# Fitting an antibody Fv to a halobacterial output domain

A protein surface that mixes charged and nonpolar side chains poses a double problem: a binder must cover the oily patches while compensating polar groups for the water it displaces. The site on this archaeal halobacterial output domain-containing protein spread such a mixture across strands, loops and a helical region.

Target: MSQHQDNELEKTPGYTTETELVRRYDRPVKVSDAVTSTVTEAIDQWSELSTSPPLWEFVDADKLDGLFKTKANDDSTFRPSVEFNFQGCRVVVLYGPSIRVIIDRYP

Starting antibody: VH: QVQLQQPGAELVKPGASVRLSCKASGYDFLSYNIYWVRQRPGQGLQSIGGIQPFTEIINFNERFKTKATLTVDKSSSIAYLQLNSLTSEDSAVYYCTRGIYEDPGIYFDYWGQGTLVTVSA VL: DIQMTQTTSSLSASLGDRVTISCRASQDIRNYLNWYQQKPDGTVKLLIYYTSNLHSGVSSRFSGSGSGTDYSLTIKNLEQEDIATYFCQQSVTTLATFGGGTKLEIK

Co-folded model of the target and the binder:
Amino acid sequence: MSQHQDNELEKTPGYTTETELVRRYDRPVKVSDAVTSTVTEAIDQWSELSTSPPLWEFVDADKLDGLFKTKANDDSTFRPSVEFNFQGCRVVVLYGPSIRVIIDRYP
Amino acid sequence: QVQLQQPGAELVKPGASVRLSCKASGYDFLSYNIYWVRQRPGQGLQSIGGIQPFTEIINFNERFKTKATLTVDKSSSIAYLQLNSLTSEDSAVYYCTRGIYEDPGIYFDYWGQGTLVTVSA
Amino acid sequence: DIQMTQTTSSLSASLGDRVTISCRASQDIRNYLNWYQQKPDGTVKLLIYYTSNLHSGVSSRFSGSGSGTDYSLTIKNLEQEDIATYFCQQSVTTLATFGGGTKLEIK
């Protein structure tokens, strides 16, 4: 197998289309940091987004981290998720083997 | 197994408020969004809004922002929809449903049986 | 808002027939299209998600297809239990929009 164990488990590249930006973050990672990084990238990519008002006026960072922190020790097949709107975009955070942040730009 | 239990009916007077309940069981209530959907007599389905039970993040249909309030009781695994200033136009069946986000997309995999709200003088 | 249109409000077919129910979105929904069945008693069940994925426990007589703005649900070998109203639903935005429904009757 060309896969090296370390490479497959560390960082999964995302993808970007005209309307969707997806990023994956290997655990351990603070979910609020992953969201911040992904939203920052979306602001750079899409001109209708800006740093004002700031991200954390749209979502409570501590509650977001709490949800996914609670599930870090659970081997359950269920995958907690949350969605919220940031400046007209849908932001979805999914728990899994990596943390996925999905930003959907939709007019 | 996953269940969303709703009372069968509520009879209310115009101008009053009602709080509809949705009792979840058989899964981790705090991990998944709960959505509310309205169906007026002889009509289709209309989204009201949804709530993430742990974070209490709410997403409303703009039409319902002043009509409806979404809350949860985390310890009892109950989601609530409160409807205010009721008129006969609010008479409908109100469903709760569990939202699943999977790559790709979100869908409603389990539905309550619905609560029939009748607004009558 | 994204409007979902099911132009056929009702249709009648015979046992064993194959029927196709159409659904059109007011703009591209990137295959984020689900189908639901509502029985006469009001019970609602998911049939298909993301255009063509059959939900667990749903008969393989049901299938979905489409892309862009045009989608369809096909039911093969109609059975008495298929008497229901069928709703399409877009899930590309935070709040889903449903089609008006197509009532299927079997003569």

All structures and binding effects described here were computed, not measured. Numbering is sequential along each chain rather than following an antibody scheme. Antibody residues are marked VH or VL, and unmarked residues belong to the target. Each design was made from, and compared with, the best so far, called the parent.

## VL R30M

VL R30, in CDR-L1, formed a salt bridge with D104 and a hydrogen bond with T19. Replacing it with methionine greatly reduced predicted binding. No reliable pose emerged, but methionine keeps much of arginine's length without its charge or hydrogen-bond donors, suggesting that the polar tip mattered.

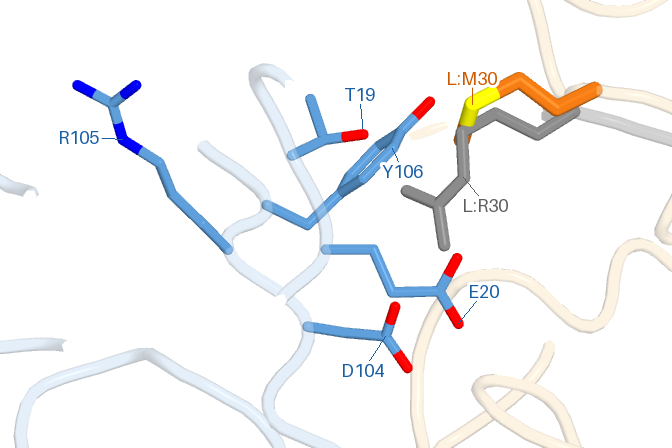
VL R30M is overlaid on the parent's pose, with the old side chain gray, the new one orange, and target residues including T19 and D104 blue. These views use one predicted model apiece and draw its polar contacts as dashes; the text counts only contacts that most of the models share.

## VH I57M

In CDR-H2, VH I57 rested against V59 and F84. The design with methionine there ranked lower. Methionine reached the same partners, but packing was lost between VH Y32 and R79 and between VH T55 and L67. The stiffer, branched isoleucine may have supported the surrounding fit better.

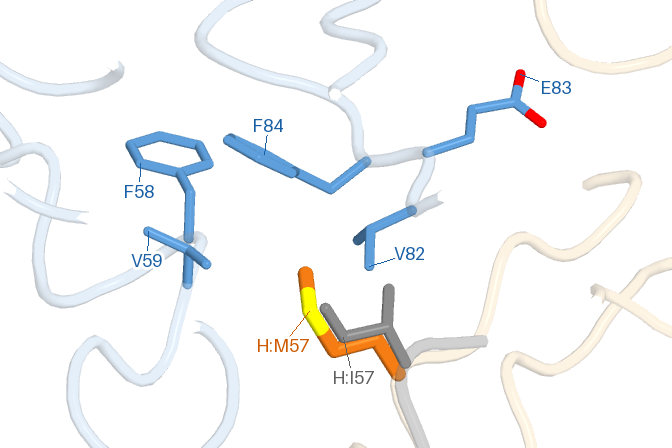
VH I57M is shown beside target V59, V82 and F84.

## VH N59Y

Tyrosine replaced VH N59, which hydrogen-bonded to N85 and the backbone of E83. This design came out far behind in the prediction and could not be placed with confidence. A bulky ring probably fitted poorly where a small amide had met the target strand.

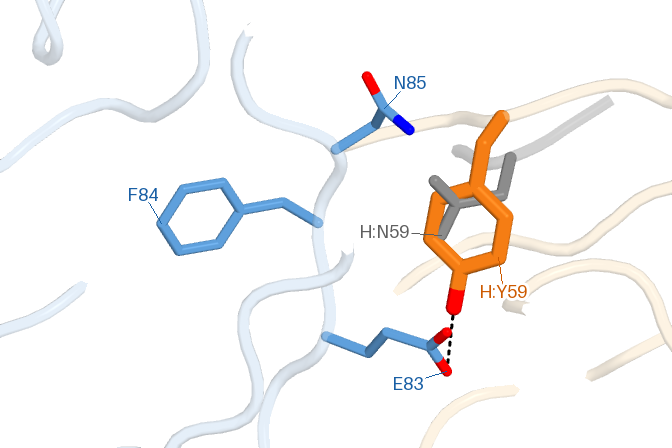
VH N59Y appears with target E83, F84 and N85.

## VL D28I and VL S91Q

Both original residues bonded through their backbones, VL D28 to Y106 and VL S91 to R90. Mutating them together reduced predicted binding. Both bonds survived, and VH I106 gained contact with R90, while VH D103 lost its salt bridge to R24. These contacts did not clearly explain the result or implicate either mutation alone.

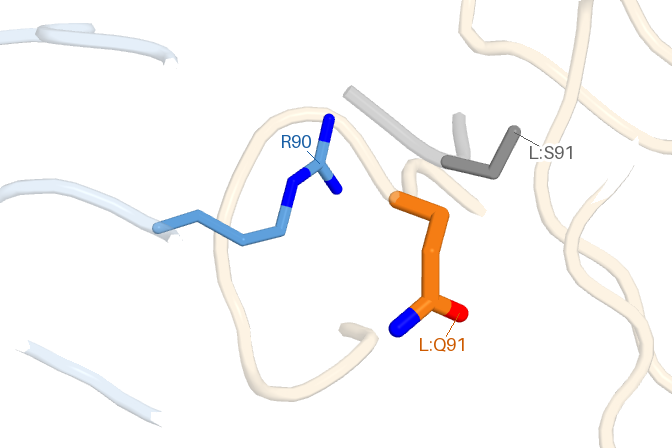
VL S91Q is drawn next to target R90.

## VL R30Y and VL T94E

Tyrosine replaced VL R30, the partner of T19 and D104, and glutamate replaced VL T94, which only grazed E83, N85 and R90. The pair ranked far lower, with no dependable pose. Loss of the arginine was a likely cause, although a new negative charge near E83 could have contributed.

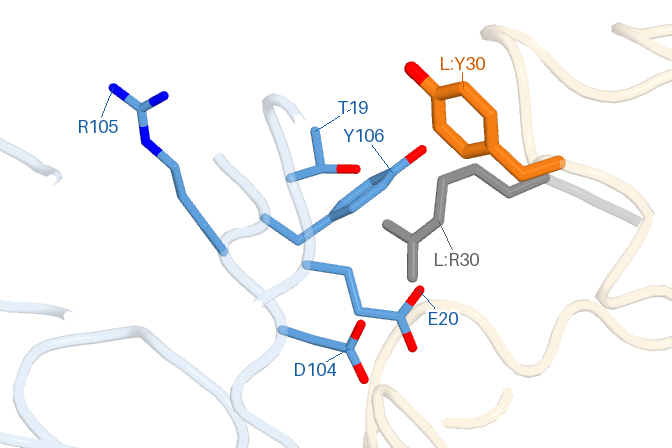
VL R30Y is laid onto the parent's pose near target T19, E20 and D104.

## VH T55L

VH T55 lay against the helical residues K63 and L67. With leucine in its place, predicted binding was essentially unchanged, and the parent was kept. Leucine touched K63, L64 and V82. Elsewhere, VL T94 gained a hydrogen bond to E83, VH N59 lost one, and VH D103 parted from R24, so gains and losses may have balanced.

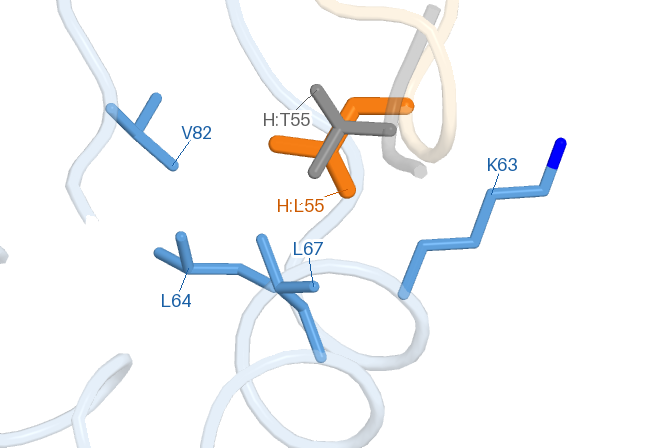
VH T55L is shown among target K63, L64, L67 and V82.

## VH Y101W

In CDR-H3, VH Y101 covered the strand residues S81, V92 and L94. Tryptophan improved predicted binding, and this design became the parent. The new ring kept V92 and L94 and reached R90, although VH D103 lost its salt bridge to R24. This patch plausibly rewarded nonpolar ring surface more than a tyrosine hydroxyl.

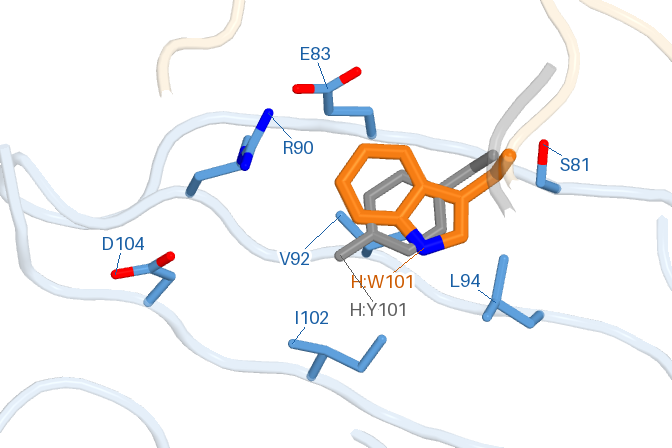
VH Y101W faces target residues including R90, V92 and L94.

## VH Y32W, VH F54W and VH I57D

VH Y32 hydrogen-bonded to the backbones of T77 and R79, VH F54 lay across K63, G66 and L67, and VH I57 now touched V82. Introducing two tryptophans and an aspartate was predicted to destabilize the complex severely. The pose was uncertain. Crowding by the larger rings and a charge beside valine were both possible causes.

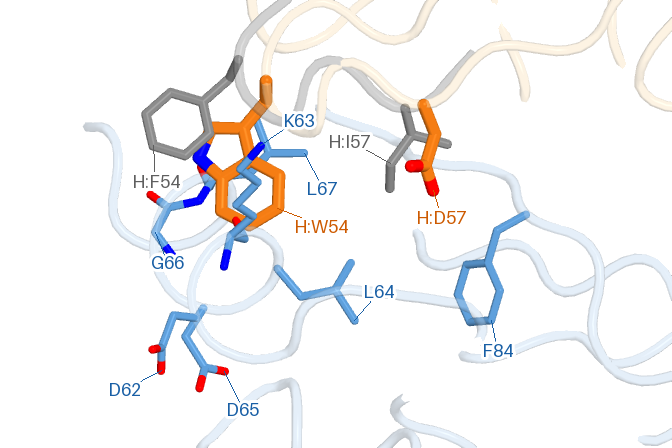
VH F54W and VH I57D are overlaid on the parent's pose near target K63, G66, L67 and F84.

## VL Y32F

VL Y32 hydrogen-bonded to E20, and mutation to phenylalanine removed only its hydroxyl. The design came out behind in the prediction. The remaining ring merely brushed R90, perhaps leaving nonpolar surface beside a carboxylate that it could no longer satisfy.

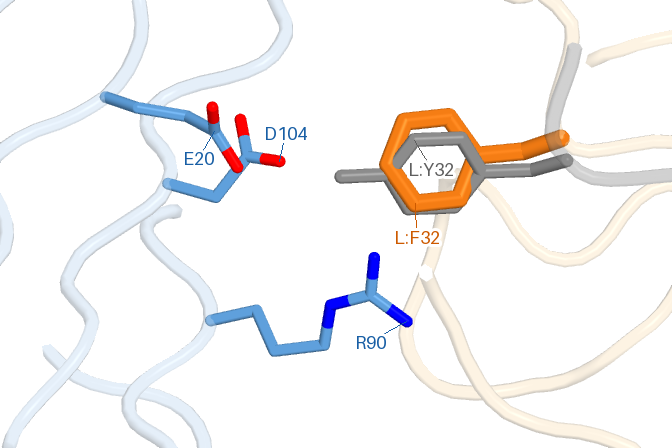
VL Y32F appears with target E20, R90 and D104.

## VH P104I and VH G105N

Neither VH P104 nor VH G105, in CDR-H3, touched the target consistently. With isoleucine and asparagine substituted, the design ranked higher, and both mutations were carried forward.

VH I104 packed against I102 and D104, and its backbone bonded to R90, while VL T93 lost a backbone bond to that residue. VH N105 made no persistent contact. The added packing offered a likely explanation, but replacing proline and glycine also alters a loop's preferred shape, so either mutation could have helped.

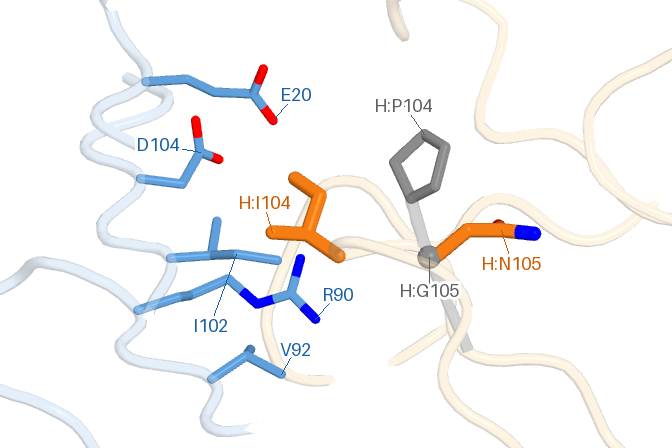
VH P104I and VH G105N are shown with target R90, I102 and D104.

## VL Y32N

VL Y32, still bonded to E20, was changed to asparagine. Predicted binding stayed about level, and the mutation was not retained. Asparagine made no lasting contact, so the E20 bond appeared dispensable in this parent. A small, hydrated amide may have been easier to accommodate than phenylalanine, although the altered CDR-H3 complicated that comparison.

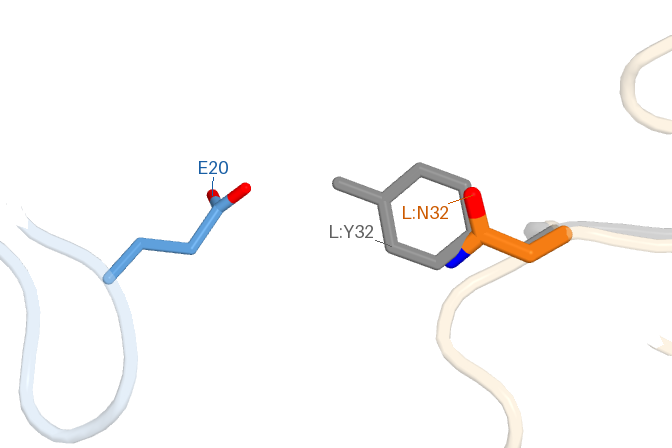
VL Y32N is drawn with target E20.

## VL R30L and VL T93Y

VL R30 engaged T19, D104 and Y106, while VL T93 also leaned on Y106. Substituting leucine and tyrosine sharply reduced predicted binding. The antibody shifted: VL L30 skimmed Y15, VL Y93 met E20, and VH S31 lost P80 and S81, despite some new VH contacts elsewhere. Removing the arginine may again have released an anchor, though the tyrosine's effect was not isolated.

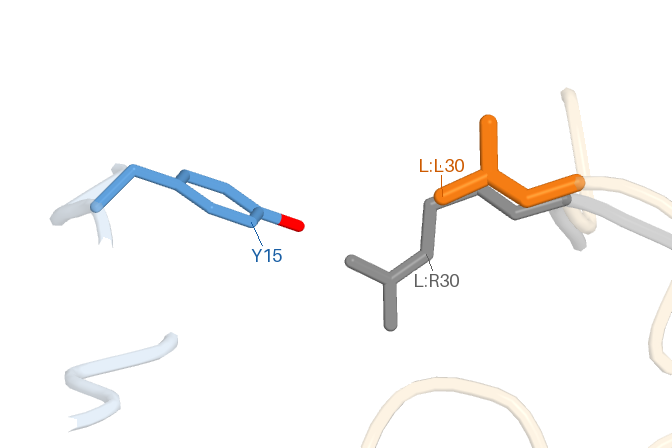
VL R30L is shown near target Y15, with the parent laid onto the new pose.

## VH T55D and VL Y32H

Aspartate replaced VH T55, which touched K63 and L67 and made a backbone bond to K63. Histidine replaced VL Y32, the partner of E20. The design ranked far lower and gave no trustworthy pose. A carboxylate beside nonpolar L67 may have been costly despite the nearby lysine, but histidine could also have been responsible.

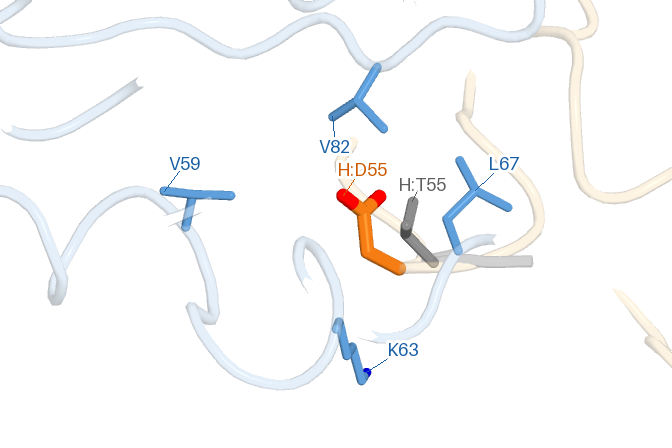
VH T55D appears among target V59, K63, L67 and V82.

## VH L30Q, VH N33Q and VH W101F

VH L30 scarcely reached L67, VH N33 bonded to the S81 backbone, and VH W101 covered S81, E83, R90, V92 and L94. Two glutamines and a phenylalanine were together predicted to stabilize the complex, and all three were kept.

VH Q30 remained peripheral, VH Q33 bonded to S81, and VH F101 retained E83, V92 and L94. VH D28 gained contacts with T77 and F78, and VH Q52 bonded to the S81 backbone. The VH loops may have seated better, but no single mutation could be credited.

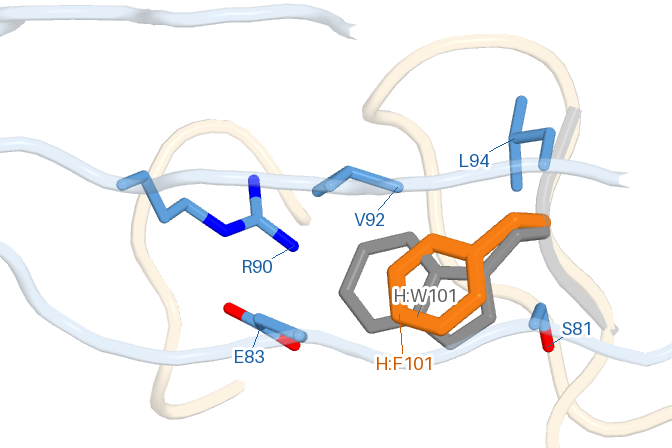
VH W101F is shown against target E83, V92 and L94.

## VH Y27S, VH I104K and VL D28L

VH Y27 touched T77, VH I104 packed against V92, I102 and D104, and the VL D28 backbone bonded to Y106. Changing them to serine, lysine and leucine put the design far behind in the prediction.

VH K104 formed salt bridges with E20 and D104, and VL L28 kept the backbone bond. However, VH S27 lost T77, VH D28 lost its bonds to K71 and T77, and VH S31 left P80. The new ion pairs apparently could not offset a loosened CDR-H1 or the cost of dehydrating lysine.

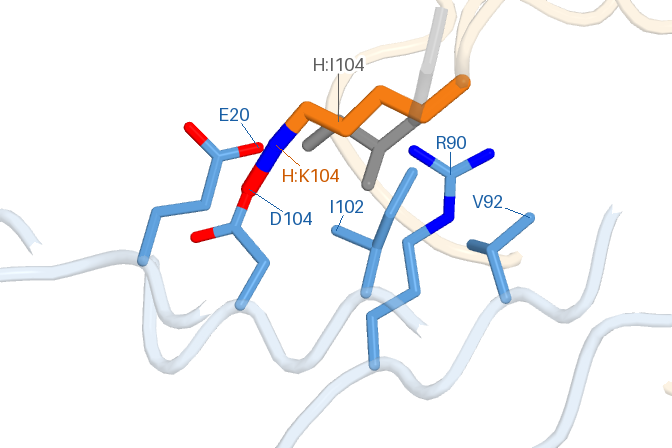
VH I104K is drawn with target E20, V92, I102 and D104.

## VH L30Q, N33Q, Y101F, P104I and G105N together

The best design carried these five VH mutations with VL unchanged. It ranked far higher than the starting antibody, and its interface was predicted with confidence.

Final antibody: VH: QVQLQQPGAELVKPGASVRLSCKASGYDFQSYQIYWVRQRPGQGLQSIGGIQPFTEIINFNERFKTKATLTVDKSSSIAYLQLNSLTSEDSAVYYCTRGIFEDINIYFDYWGQGTLVTVSA VL: DIQMTQTTSSLSASLGDRVTISCRASQDIRNYLNWYQQKPDGTVKLLIYYTSNLHSGVSSRFSGSGSGTDYSLTIKNLEQEDIATYFCQQSVTTLATFGGGTKLEIK

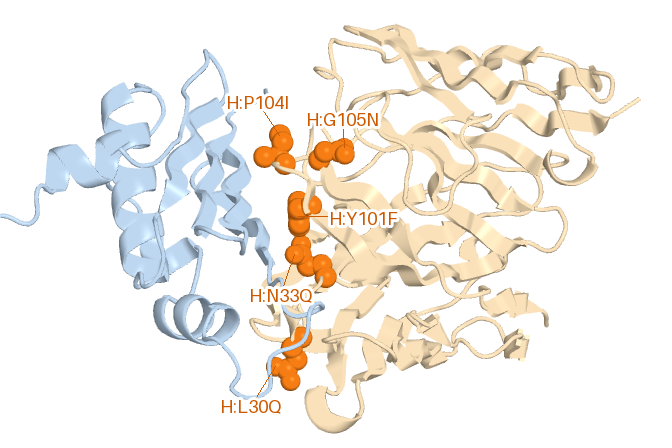
The final complex shows the target in pale blue, the antibody in pale orange, and side chains that differ from the start as orange spheres.

On the target's strands, the predictions favored an aromatic ring at VH 101 over V92 and L94, with tryptophan or phenylalanine in the higher-ranked designs. They also favored isoleucine at VH 104 against I102, tested alongside VH N105. Near the helix, the best design kept aromatic VH F54, uncharged VH T55 and branched VH I57.

Polar contacts surrounded this packing. Arginine at VL 30, facing T19 and D104, was the clearest preference. VH D28 paired with K71, VH S31, VH Q33 and VH Q52 bonded to S81, and CDR-L3 met R90 and Y106.

The predictions argued against removing VL R30, placing a bulky ring at VH 59, or putting phenylalanine at VL 32. New charges at VH 55, 57 or 104 also looked unfavorable, although they were tested only alongside other mutations.